Redesigning a minibinder against a DUF3240 domain-containing protein

The surface covered by this binder lies on a DUF3240 domain-containing protein from Fusobacteriales. It consists of two helical stretches and their adjoining loops, where acidic and hydrophobic side chains sit close together.

Target sequence: MYFMFLKIIDIDYKDDIFLALESVEIDKASYVEGNNLDSILRDEMPIFKGFFKTEEDKSKKVILITALVKEKKQIDDFINILKEADIDIENDDIIRVVAWKVDYIFDKIEKS

Starting binder, 75 residues: NLLQQFERLLKVALEAFKFKSPNASPEDRRTLKAIYKLIIYQIFERFVKESNDEKEKEEMAKLVKEVIKEIDKVD

The two are predicted to dock like this:
Amino acid sequence: MYFMFLKIIDIDYKDDIFLALESVEIDKASYVEGNNLDSILRDEMPIFKGFFKTEEDKSKKVILITALVKEKKQIDDFINILKEADIDIENDDIIRVVAWKVDYIFDKIEKS
Amino acid sequence: NLLQQFERLLKVALEAFKFKSPNASPEDRRTLKAIYKLIIYQIFERFVKESNDEKEKEEMAKLVKEVIKEIDKVD
């Protein structure tokens, strides 16, 4: 069992990511909408305007997703579905994912 | 742009179907075809409502037909 932390950096891909997650059965997921810190610094402090160069195609918003994932393979399959759909997650700043093994879980008793 | 987002989302739906279908029984595969066609129709309906351009809507309908054809190729 793994705890997955997924950041959607480019929220234009939100629906693509959600559909791919469902397809690999990562369905115990929750999300929150957040703010990109770099865009906040750019907007709140105009003196940084020239300092932050990647302005024109960056969203001010990000989405943070957490999920319990049964197998690491589900994360690998999720990544592969996006790549097969020509979503260039290796070269473009679209998502970031980390996961780690869980030592303790409390959850409801699963029906068979 | 809207058409690019639509095409990209349809491709994710197709790749999701291709991922699930080889491991399904013949009966379950028939069900998967029906489910993914409904998903594609739901995506189409949503994007058509957002579009202000009749040529864009025609391109969206063309893409739907192409993806449905690809789904139907799977036995």

On the target, one stretch runs from D12 to E25 and the other from D77 to I87. All structures and binding effects described here were computed, and none was measured. Each variant changed binder residues in the working design, the best one so far, and was compared with it. The starting binder had no reliably predicted position on the target.

1. T31→M left the modelled interface essentially unchanged. Methionine put a longer, more hydrophobic side chain on binder helix 2, but neither version could be placed with confidence, so there were no contacts to compare. The starting sequence remained the working design.

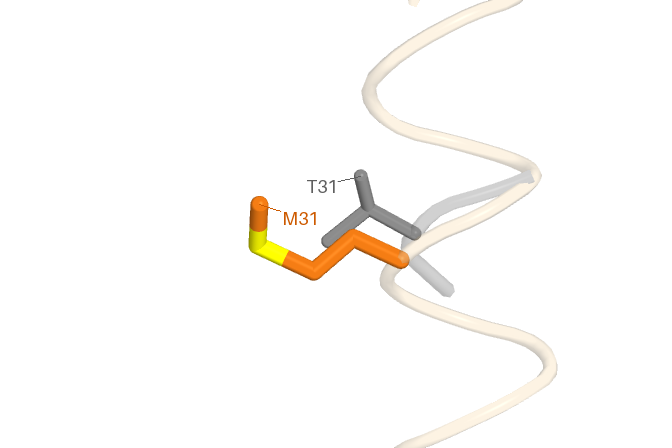
T31→M, with the old side chain in gray and the new in orange; target residues are blue in close-ups, but none is near enough to appear here. These views use one predicted model apiece and draw its polar contacts as dashes; the text follows the consensus of the predictions, so the two can differ.

2. With F47→R/V67→I, the modelled interface improved. The binder now took up a defined position, in which R47 on helix 2 formed a salt bridge with target D15, while I67 on helix 3 made no consistent contact. The charge pair is the likelier explanation, although the changes were not tested separately. Both were carried forward.

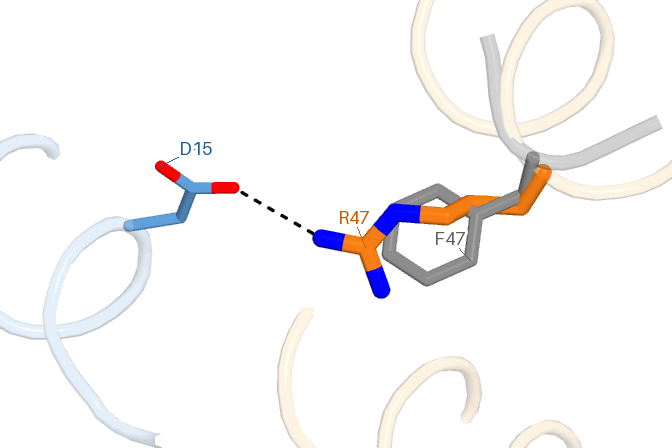
F47→R beside target D15.

3. E15→L improved the modelled interface and was kept. On helix 1, the glutamate had rested against target E84 and A85, bringing two negative charges together. Leucine lay against the same residues without a charge, which probably relieved repulsion and suited the small hydrophobic alanine. Elsewhere, binder Y36 gained a hydrogen bond to target E22, and binder V12 lost contact with target A85.

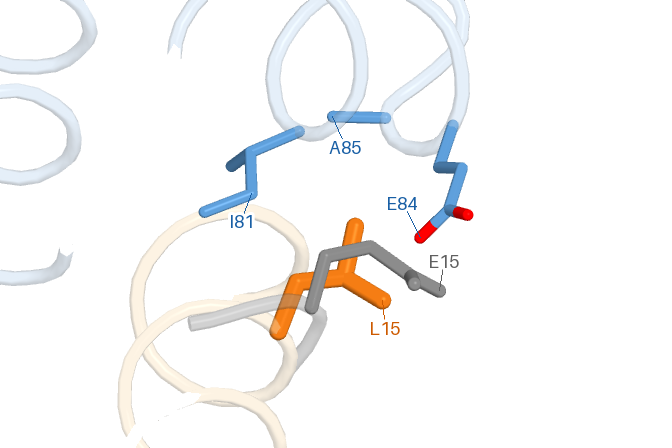
E15→L with target I81, E84 and A85.

4. After I39→A, the modelled interface deteriorated. Neither side chain on helix 2 touched the target consistently, so direct contacts did not explain the result. The larger isoleucine may have supported neighbouring binder residues, and it stayed in the working design.

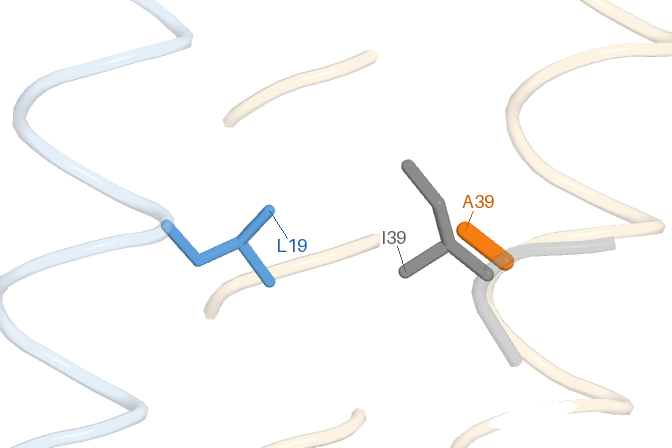
I39→A near target L19.

5. Q5→N/V12→R made the modelled interface deteriorate sharply. On helix 1, Q5 had only grazed target D12, whereas V12 had nestled against target D16, L19 and A20. The variant could no longer be placed reliably and was dropped. Arginine may have been too large and polar for the valine's space, though its effect could not be separated from that of the asparagine.

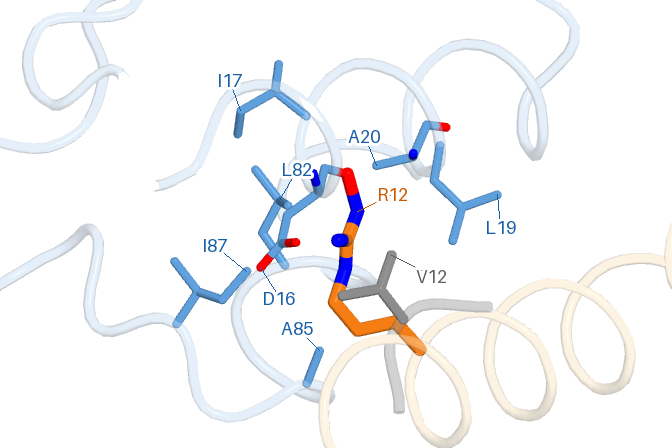
V12→R among target residues including D16, L19, A20 and A85.

6. The modelled interface improved with L9→F. Leucine on helix 1 had lain against target D15 and D16, while phenylalanine contacted target D15 and L19, plausibly finding a better hydrophobic partner in that leucine. Target L19 also gained contact with binder Y36 and lost it with binder V12. F9 joined the working design.

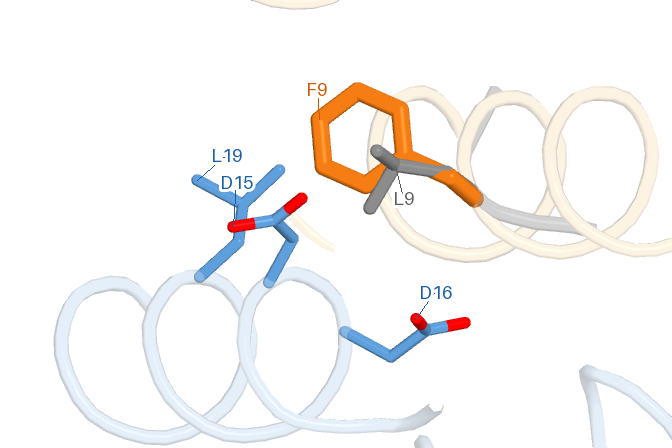
L9→F with target D15, D16 and L19.

7. F9→V/A13→I brought a large deterioration in the modelled interface. Valine merely brushed target D15, D16 and L19, although binder position 13 went from grazing target L19 to resting against it. Binder Y36 lost target L19, while binder V12 and K20 gained contact with target A20 and E22, respectively. These gains apparently could not replace the aromatic ring, though the bulkier isoleucine may itself have done harm. Neither change was kept.

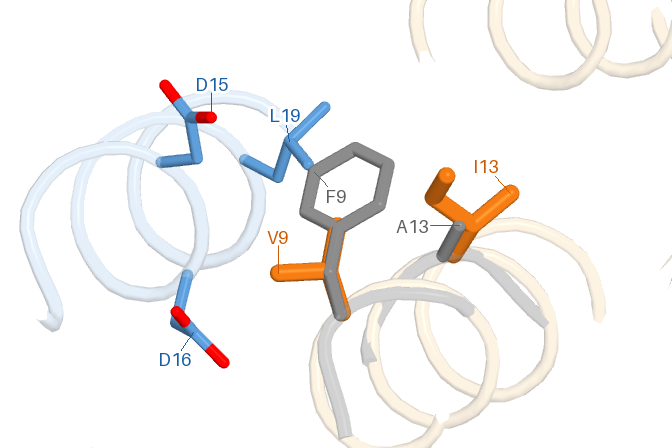
F9→V/A13→I beside target D15, D16 and L19.

8. Under F9→K/L15→F/K20→R/R46→Y, the modelled interface deteriorated severely. Binder F9 and L15 had supplied hydrophobic packing, while K20 and R46 had formed salt bridges with target E22 and D15, respectively. No dependable binding position remained, and the variant was discarded. Putting a charge beside target L19 or removing one beside target D15 could have been costly, but no single change could be blamed.

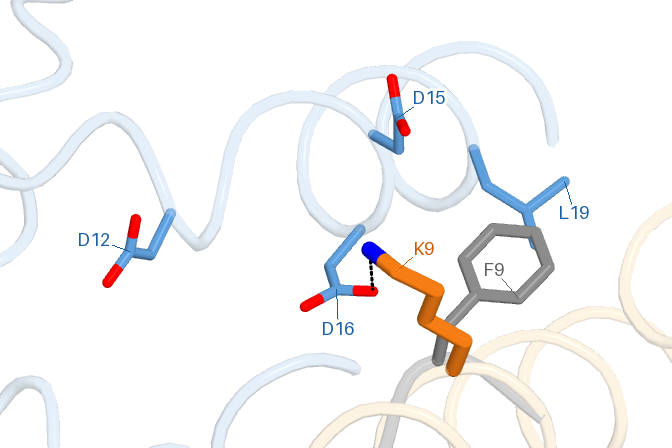
F9→K with target D12, D15, D16 and L19.

9. V12→A/Y36→N/I43→V/R47→V caused the modelled interface to deteriorate greatly. Beforehand, V12 had touched target D16, and Y36 had met target L19 and hydrogen-bonded to target E22. Target D15 had received a light touch from I43 and a salt bridge from R47. Every replacement was smaller, so lost packing and lost charge pairing may both have contributed. The binder's placement became uncertain, and the changes were set aside.

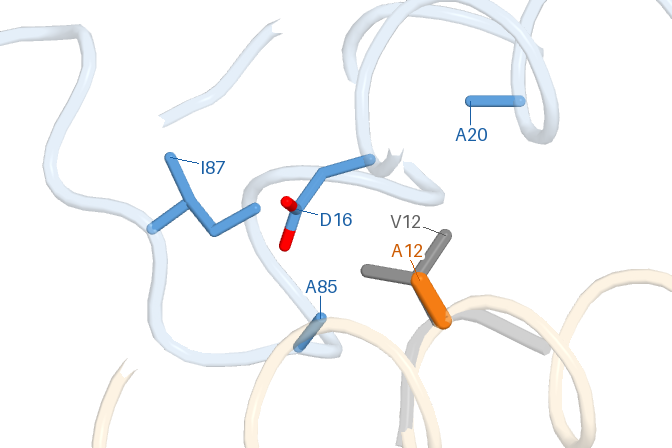
V12→A, laid onto the earlier design's pose, with target D16, A20, A85 and I87.

10. With R8→P, the modelled interface deteriorated. Arginine on helix 1 had hydrogen-bonded to the backbone of target D12, formed a salt bridge with target D16 and lain against target Y13 and I87. Proline retained only the last contact, and it also tends to disturb helices. Binder F9 gained a backbone hydrogen bond to target D16, and binder V12 reached target A20 and A85, but this apparently did not compensate. R8 stayed.

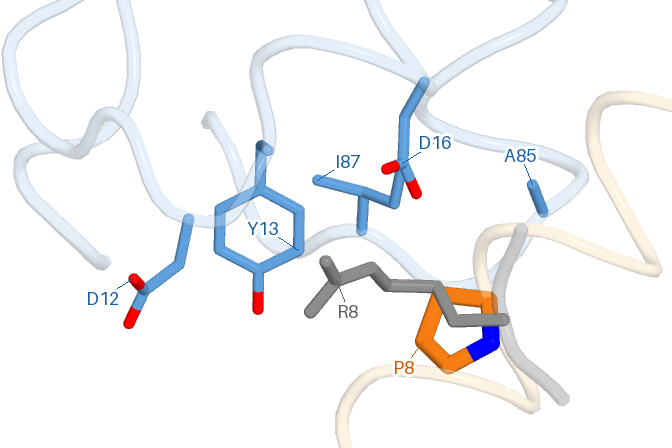
R8→P among target D12, Y13, D16, A85 and I87.

11. The modelled interface deteriorated after L15→N. Leucine had covered target E84 and A85. Asparagine still touched the former and hydrogen-bonded to the backbone of target I81 and E84, while binder V12 picked up target A85. A buried amide must give up its bonds to water, which may be why the new hydrogen bonds did not repay the lost hydrophobic contact. Leucine was retained.

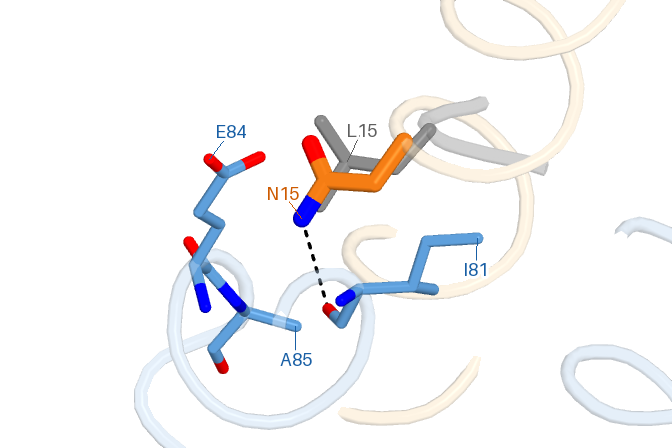
L15→N beside target I81, E84 and A85.

12. K20→E/I43→L led to a steep deterioration of the modelled interface. K20 on helix 1 had paired with target E22 and leaned on target S23, while I43 had just reached target D15. The variant had no trustworthy placement and was not kept. Reversing a charge next to an acidic residue probably introduced repulsion, although the leucine's different shape could also have mattered.

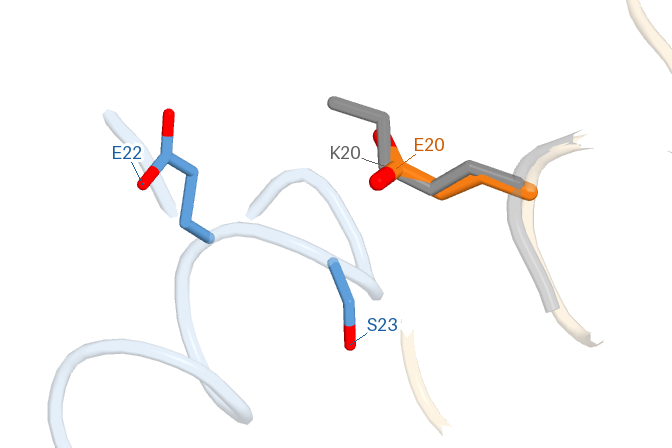
K20→E with target E22 and S23.

13. K20→H improved the modelled interface. Histidine gave up the salt bridge to target E22, stayed against target S23, and both contacted and hydrogen-bonded to target E25. Binder I43 also settled against target D15. These gains seem to have outweighed the loss of binder Y36's hydrogen bond to target E22 and the approach of like charges, with binder D28 near target E25 and binder R46 near target K14. H20 was carried forward.

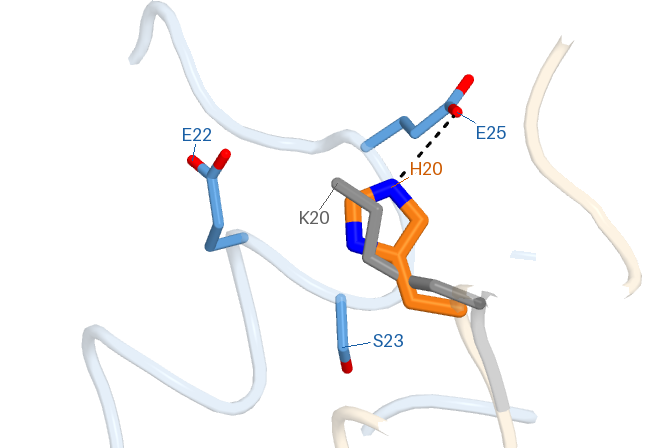
K20→H with target E22, S23 and E25.

14. With E7→R/R30→K/L38→N/E45→D, the modelled interface improved, and all four changes were adopted. None of these positions contacted the target consistently before or after, so the cause was unclear. Binder R46 no longer sat close to the like charge of target K14, and the binder's more positive net charge may have suited the acidic surface.

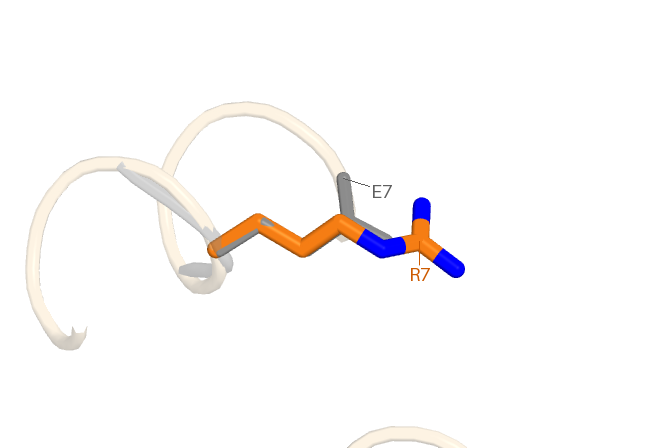
E7→R, with no target residue close enough to be drawn.

15. The modelled interface deteriorated heavily with I43→M/R46→M. Both original residues on helix 2 had engaged target D15, the isoleucine through packing and the arginine through a salt bridge. Methionine offers neither the branched shape nor the charge, and either loss might explain why the binder could no longer be positioned with confidence. The working design stood.

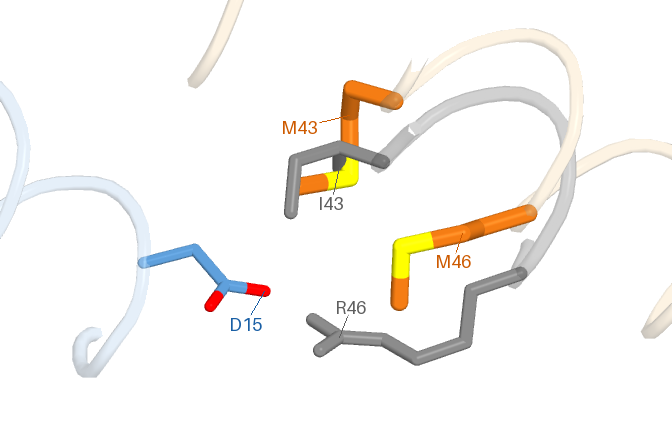
I43→M/R46→M beside target D15.

16. L15→Q made the modelled interface deteriorate sharply and was rejected. Glutamine lay against target E84 and A85 as leucine had, but contacts shifted elsewhere. Binder H20 lost its hold on target E25 and hydrogen-bonded to the backbone of target S23, binder D28 moved away from target E25, and binder V12 met target L19. Together with the glutamate and asparagine results, this suggested a preference for a nonpolar side chain, though the local contacts did not explain the size of the loss.

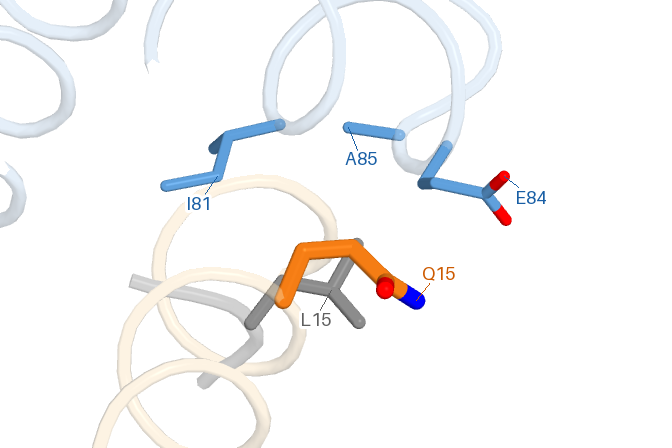
L15→Q with target I81, E84 and A85.

17. A16→R produced a large deterioration in the modelled interface. Alanine on helix 1 had lightly touched target L19, S23 and I81, and with arginine there was no reliable binding position. Those light contacts probably marked a tight space with little room for a long, charged side chain. Alanine stayed.

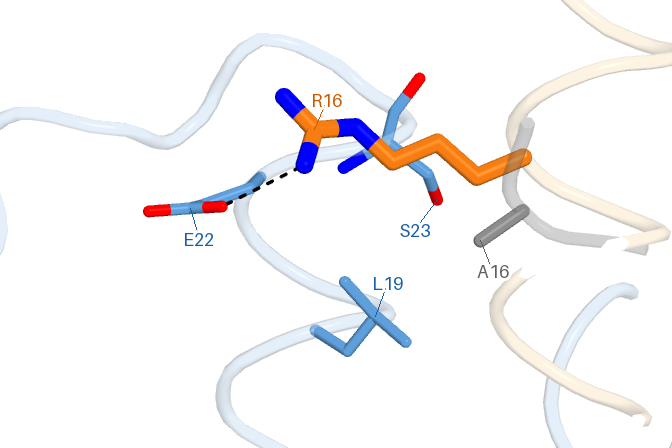
A16→R near target L19, E22 and S23.

18. After R8→I/A13→L/A16→S/I43→N, the modelled interface deteriorated severely. The changes removed the arginine that had bonded to target D12 and D16, altered two alanines that skimmed target L19, and replaced the isoleucine against target D15 with a polar residue. The binder's position became uncertain, and the variant was dropped. Losing R8 was a plausible contributor, given variant 10, but was not isolated here.

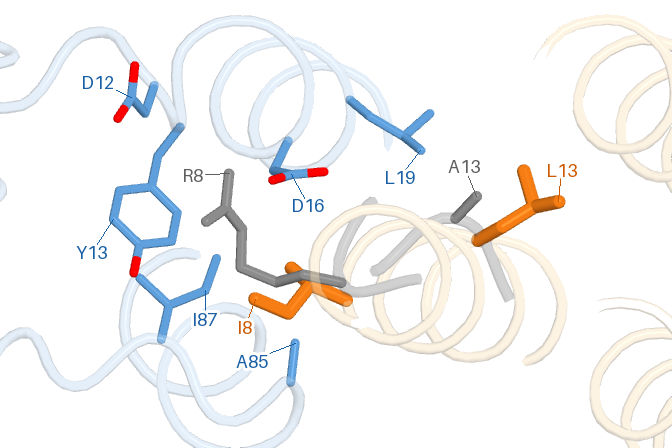
R8→I/A13→L among target residues including D12, Y13, D16, L19 and I87.

The best design overall was variant 14, which carried E7→R/L9→F/E15→L/K20→H/R30→K/L38→N/E45→D/F47→R/V67→I. Its modelled interface was greatly improved over the start and was predicted with confidence.

Final sequence: NLLQQFRRFLKVALLAFKFHSPNASPEDRKTLKAIYKNIIYQIFDRRVKESNDEKEKEEMAKLVKEIIKEIDKVD

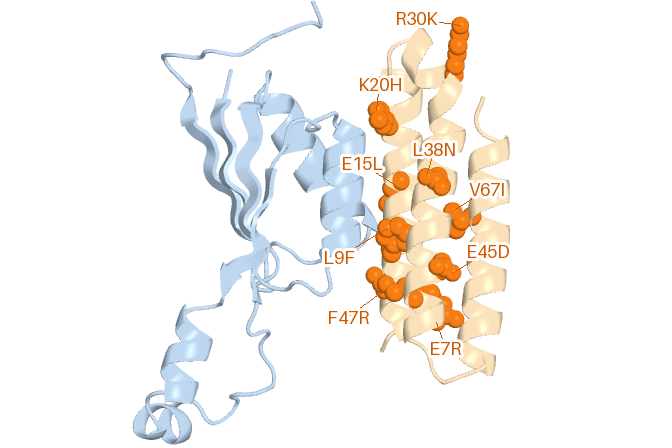
The whole final complex, with the target in pale blue, the binder in pale orange and side chains that differ from the start as orange spheres.

Against this target, the predictions favored positive charges placed beside particular aspartates. Binder R46 and R47 both formed salt bridges with target D15. Binder R8 paired with target D16, hydrogen-bonded to the backbone of target D12 and rested on target Y13 and I87. Binder K11 paired with target D86, although that position was never varied.

Alongside these charges, the predictions favored fitted hydrophobic side chains: an aromatic ring at binder position 9 against target D15 and L19, and leucine at position 15 against target E84 and A85. In the final complex, binder Y36 and I39 also covered target L19, I43 met target D15, V12 touched target D16 and A85, and the unvaried F19 lay against target V24, D77 and I81. At binder position 20, a histidine reaching target E25 was preferred to a lysine paired with target E22, and position 16 did far better with alanine than with arginine.

The single changes to avoid, as modelled, were polar amides at binder position 15, proline at 8, arginine at 16 and alanine at 39. Combined changes argued less directly against valine or lysine at 9, arginine at 12, an acid at 20, and the loss of I43 or either arginine facing target D15. Although the surface is acidic, the predictions favored positive charge where it had room to reach a partner, with small or hydrophobic side chains where the two proteins lay closest.